Side chains at the interface of a minibinder and an L-asparaginase-like protein

The target is an L-asparaginase-like protein from Diadema antillarum, or possibly one domain of it: METKETPKILVIYTGGTIGMKKVNGVLVPVKHYLPDFISKTPTVYGKPADSIEGLSTFDLINQDGSHILYSMLEWECIKDSSNIAAADWVHMAEDILRYYSVFNGFVILHGTDTMAYTASALSFMLDNLSKPVVITGSQIPLSEFRSDGENNMLGALAMASYSRPEDGLVIAEVRRRRKVVIIIDTEYI

The starting binder has 66 residues: NRRVENFKLHLEAAYESTTDYPKFLKFLEYLLKYVKESKASDETKQLYIEVVEDFIAKTKERIAQQ

The two are predicted to dock like this:
Amino acid sequence: METKETPKILVIYTGGTIGMKKVNGVLVPVKHYLPDFISKTPTVYGKPADSIEGLSTFDLINQDGSHILYSMLEWECIKDSSNIAAADWVHMAEDILRYYSVFNGFVILHGTDTMAYTASALSFMLDNLSKPVVITGSQIPLSEFRSDGENNMLGALAMASYSRPEDGLVIAEVRRRRKVVIIIDTEYI
Amino acid sequence: NRRVENFKLHLEAAYESTTDYPKFLKFLEYLLKYVKESKASDETKQLYIEVVEDFIAKTKERIAQQ
């Protein structure tokens, strides 16, 4: 029987279409829009829960009835992925290290254009990391009908939660057509 | 080295998925500089440098064929 500790996942929102709002037919980044949308759709994304480290936190019931707690860390300056630079990779790594002892895994919400570039850079930078880091995003904002972001985000949360000793240390899946990039820096057995 | 192989797999995925080769080249040049300036051992750095330089060469060749 598995340990009953609920996994805690940090979602780092750096930018990308997944969190954008449509304003007058144009997709724009709006500060706080993504966490607000999530809080208003609890049947899909989980109900609000007590904060972790002062971050807005949600209690998601997975398809198998298990719970995932996840917290939202929204960057102050949400980036278009075409403008991601080395300082942004450092910023992502620093966020992971700051919260490392608190969370069991990490999800980075990222624009799809350069997601693979960021995955490559972080695979170098996150030496000896023993917790999963999943990078994902979407072509259609979460707030829009039939968004690819719902499955991508929920899938990323599930993947980040599967880091258990009996399941091994490596969960790697590249989904070229879905624009889901998974980074696992784990020891191979 | 298993970490170097994982790094290479991520770069291959990026190379296969990119449609803007000049932009990818700029990314690779940034990445090369970052690797060279890192605090990893010289032996470790050389392994990563060789991987990035291979992709730089492949990407330059692809740009020249456009």

The site centres on a helical stretch of the target that presents A116, Y117, S120, A121, S123 and F124, with W89 and D127 nearby. The binder covers it mainly with the first two of its three helices. All structures here are computed, and every verdict on binding comes from a prediction about the interface, with nothing measured. Each design is made from the running best, initially the starting binder.

Is the H10R design worse at binding the target than the running best? Yes, it is predicted to be worse. H10, in the binder's first helix, rests against target S120, S123 and I183, and its backbone hydrogen-bonds to S120. Arginine keeps only the S120 contacts, suggesting that a compact ring fits better than a long, flexible chain. H10 stays.

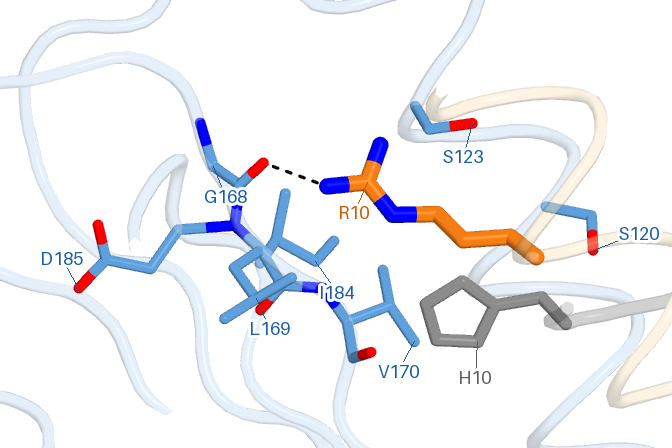
H10R near target S120 and S123, with the old side chain gray, the new one orange and target residues blue. Only one of the repeated predictions is pictured each time, with dashes for its possible hydrogen bonds; only those that persist from model to model count as bonds in the text.

Would A40I make a stronger or a weaker candidate? Stronger, by prediction. Alanine in this binder loop makes no lasting contact, whereas isoleucine reaches target F124. It probably extends the hydrophobic cover that binder F7, Y34, V35 and Y48 give that ring. A40I joins the running best.

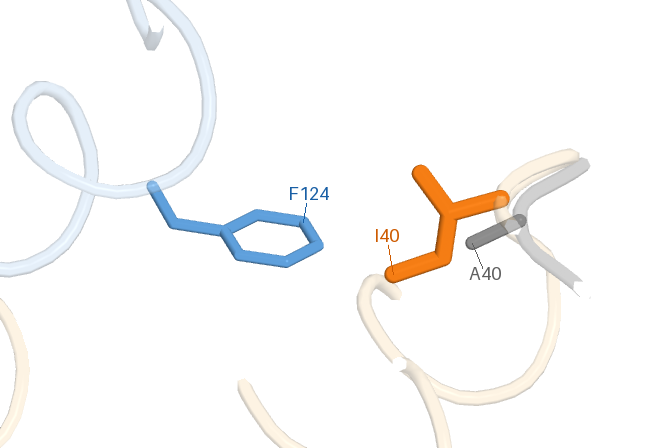
A40I beside target F124.

With I40 in place, does H10R leave binding better or worse? Worse, as modelled. Histidine here lies against both target S120 and S123. Arginine keeps the backbone hydrogen bond and adds a hydrogen bond to S123, but stops packing against S120. The new bond apparently cannot make up for the altered fit, and H10 remains.

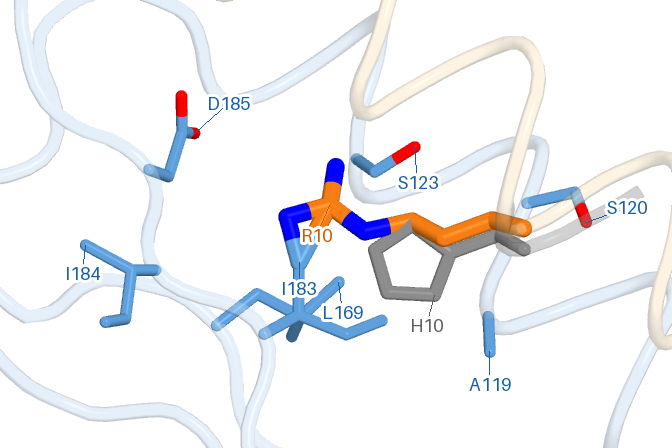
H10R with target S120, S123 and I183.

What does L31F do to complex formation? It is predicted to leave it about the same. L31, in the binder's second helix, touches target A121, and phenylalanine adds W89 and F124. Binder F7 also gains contact with target S120, and binder Y30 bonds to the backbone of target A86. These additions do not explain the level result. L31 is retained.

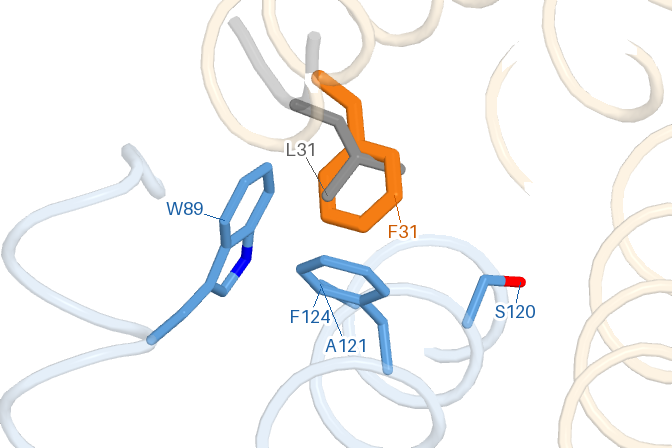
L31F among target W89, A121 and F124.

Is R2P worth pursuing? Not for binding, which is computed to be essentially unchanged. R2, at the start of the binder's first helix, only grazes target D185, and proline has no stable partner. There is little to lose, and a helix's first turn often tolerates proline. The running best keeps R2.

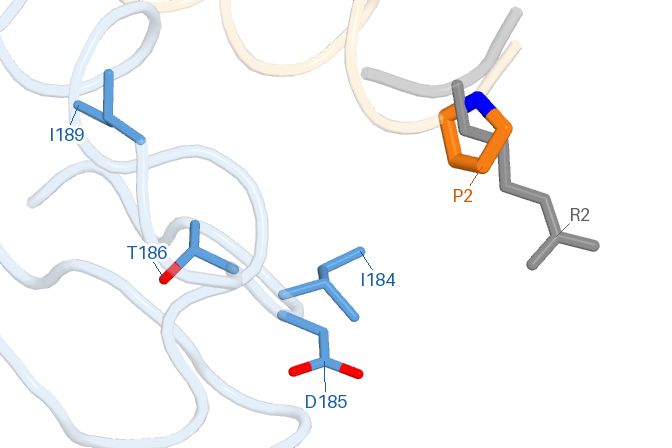
R2P near target D185 and T186.

Should we expect V35W to leave binding intact, or change it? Change it, and the predicted loss is large. V35, in the binder's second helix, sits against target F124, but with tryptophan the binder cannot be placed reliably on the target. Crowding around F124 is plausible, though there are no dependable new contacts to confirm it. V35 stays.

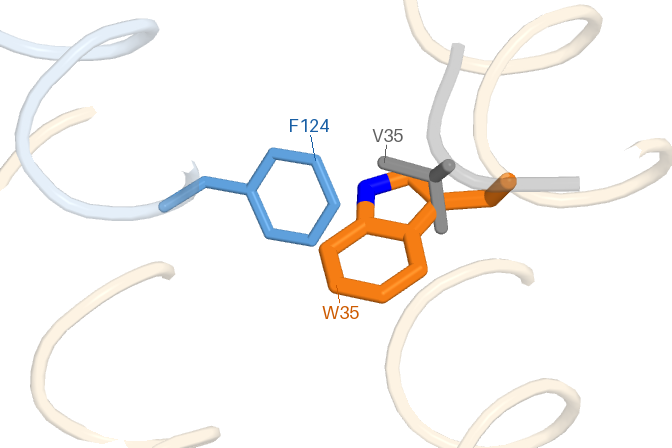
V35W beside target F124.

Is A13Y/S17T worse at binding than the running best? No, it is predicted to be better. In the binder's first helix, A13 has no persistent contact, while tyrosine reaches target A116 and V180. Binder residue 17 merely brushes A116 as either serine or threonine. The aromatic ring offers a possible explanation, but neither mutation is tested alone, so the gain belongs to the pair. Both are carried forward.

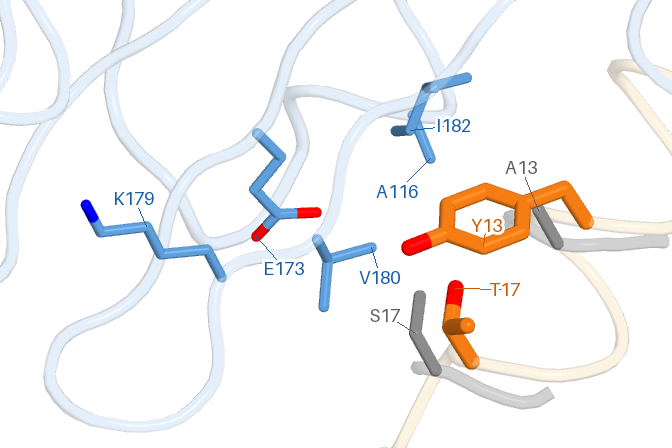
A13Y/S17T with target A116, E173, V180 and I182.

Would Y30E be a stronger or a weaker candidate? Stronger, the calculation suggests. Y30, in the binder's second helix, hardly meets target W89. Glutamate settles against A85, A86 and W89 and hydrogen-bonds to the A86 backbone. A carboxylate is a good partner for a backbone amide, and its carbon stem can pack alongside, which may explain the gain. E30 enters the running best.

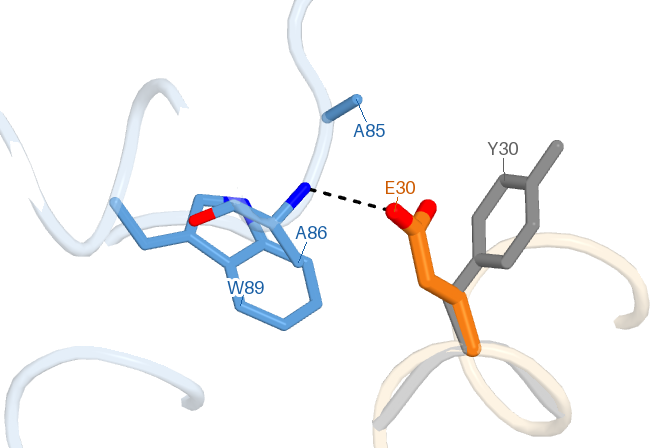
Y30E with target A85, A86 and W89.

Does E30F then leave binding better or worse? Worse, by prediction. Phenylalanine touches target A86, W89 and M125 but gives up A85 and the backbone hydrogen bond. Elsewhere, binder K23 shifts from target Y117 to S82, and binder R3 and L31 each lose a contact. Glutamate outperforms both aromatic residues tried, so its polar anchoring seems more useful than bulk. E30 is kept.

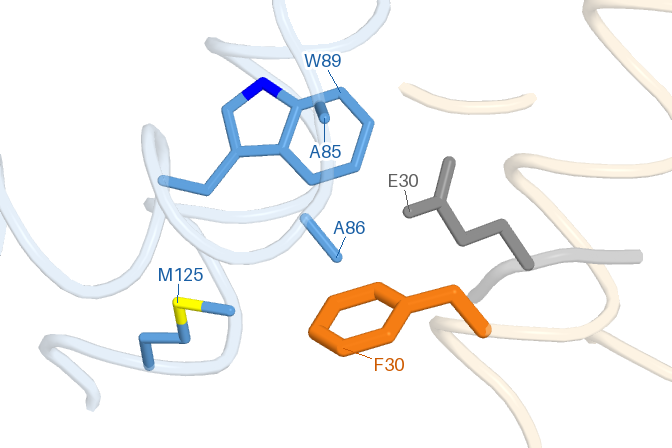
E30F with target A85, A86, W89 and M125.

How does A14L affect complex formation? It is predicted to disfavor it strongly. A14, in the binder's first helix, lies against target A116. Leucine also reaches Y117, but the backbones of binder H10 and L11 lose their hydrogen bonds to target S120, and binder R3 loses its bond to the F124 backbone. The larger side chain probably props the helix away from the target. A14 stays.

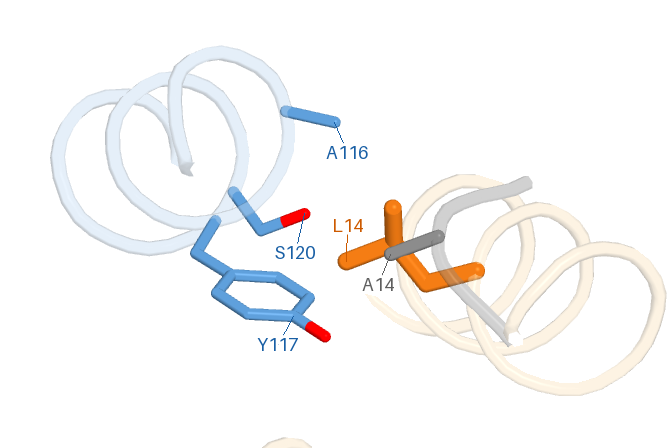
A14L with target A116, Y117 and S120.

Is D20N worth pursuing? Not for binding, where little change is expected. This binder loop residue only skims target Y117 as either aspartate or asparagine, so its charge appears unimportant to the interface. D20 remains.

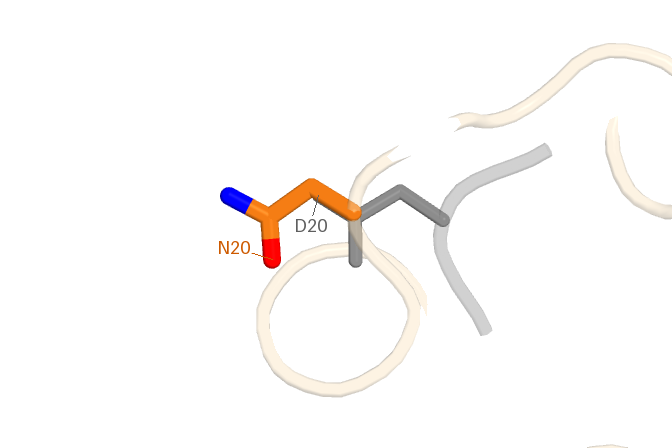
D20N, with no target residue near enough to be drawn.

Should we expect R3N to leave binding intact, or change it? Leave it intact, as modelled. R3, in the binder's first helix, forms a salt bridge with target D127 and hydrogen-bonds to the backbones of S123, F124 and L126. Asparagine only touches and hydrogen-bonds to D127. The contacts do not explain why so much can be given up. R3 is kept.

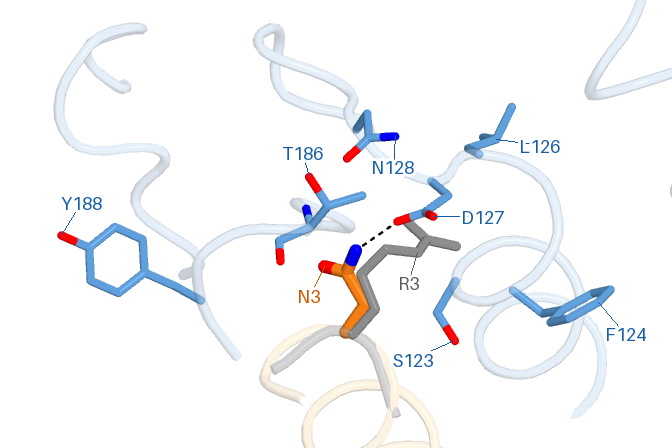
R3N near target S123, F124, L126 and D127.

Is N6I worse at binding than the running best? No, it is predicted to be about equivalent. N6, in the binder's first helix, makes glancing contact with target S123 and L169, and isoleucine is just as marginal against D185. Neither seems to engage the target enough to matter, and N6 stays.

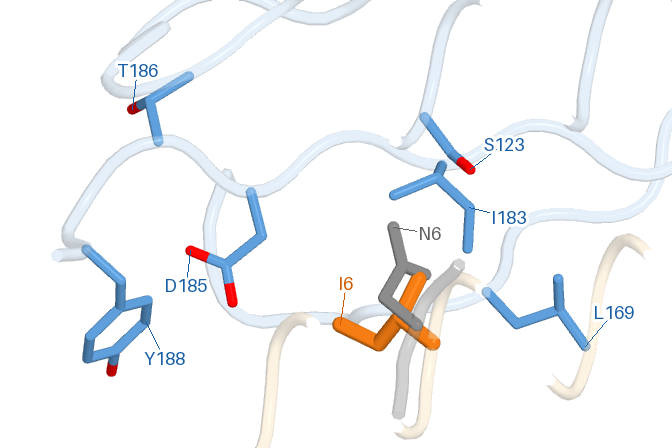
N6I near target S123, L169 and D185.

Would H10N be a stronger or a weaker candidate? Weaker, by prediction. Binder H10 now nestles against target S120, S123 and I171. Asparagine holds on to S120 and hydrogen-bonds to S123, but loses the packing against S123 and I171. Binder R3 and L11 each lose a hydrogen bond, although binder A14 gains target Y117. As with arginine, a polar side chain seems a poor substitute for the ring's shape. H10 is retained.

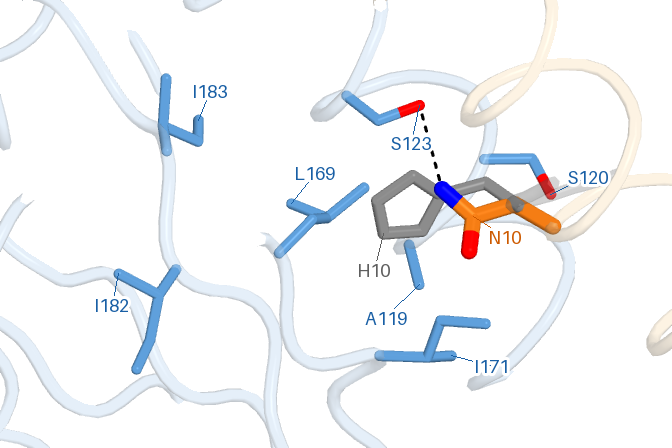
H10N with target S120, S123 and I171.

Does F27L leave binding better or worse? Far worse, as computed. F27, in the binder's second helix, contacts target W89 and Y117, and so does leucine. Around it, binder K23 trades target Y117 for S82, binder A14 gains Y117, binder E30 loses target A85, and binder R3 loses its bond to the F124 backbone. A broad ring probably fills the space between two aromatic partners better, though the contacts alone do not account for so large a loss. F27 stays.

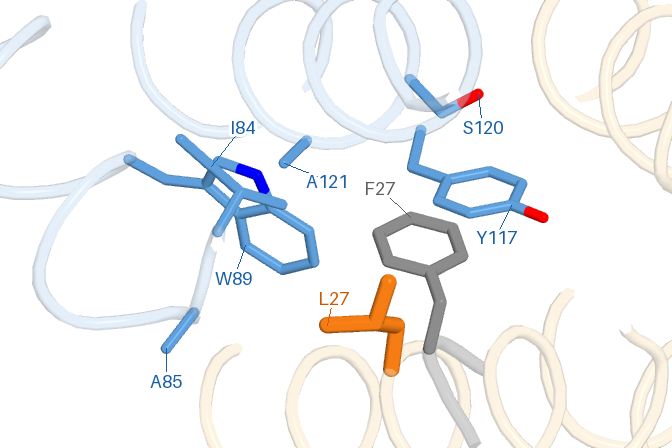
F27L with target W89 and Y117.

The best design overall is A13Y/S17T/Y30E/A40I, predicted to bind far better than the start and modelled with a confident interface: NRRVENFKLHLEYAYETTTDYPKFLKFLEELLKYVKESKISDETKQLYIEVVEDFIAKTKERIAQQ

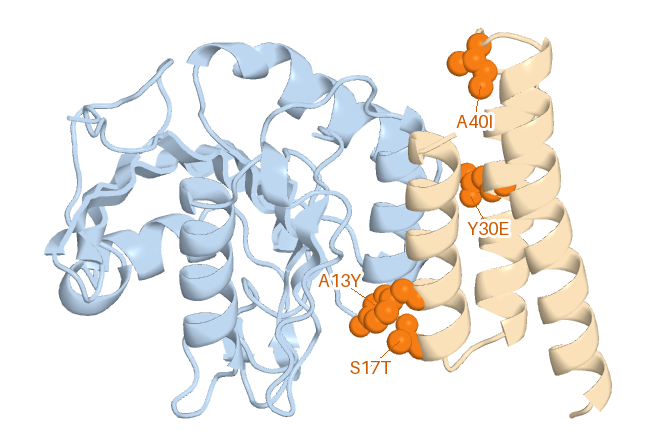
The final complex, with the target pale blue, the binder pale orange and side chains that differ from the start as orange spheres.

The predictions favor a binder that fits closely around the target's aromatic residues. Target W89 and Y117 are best met by a ring at binder position 27. Target F124 takes a hydrophobic surround from binder F7, Y34, V35 and Y48, extended by isoleucine at 40. At binder position 30, glutamate bonded to the target's A86 backbone is preferred over tyrosine or phenylalanine.

Along the binder's first helix, the predictions favor histidine at 10 and a small residue at 14, with the backbone close to target S120. They also favor Y13 and T17 together, with Y13 lying against target A116, E173 and I182 and hydrogen-bonding to E173 in the final model. The mutations tried at binder positions 2, 3, 6, 20 and 31 make little predicted difference. The ones to avoid are arginine or asparagine at 10 and, above all, added bulk at 14 or 35 and loss of the ring at 27.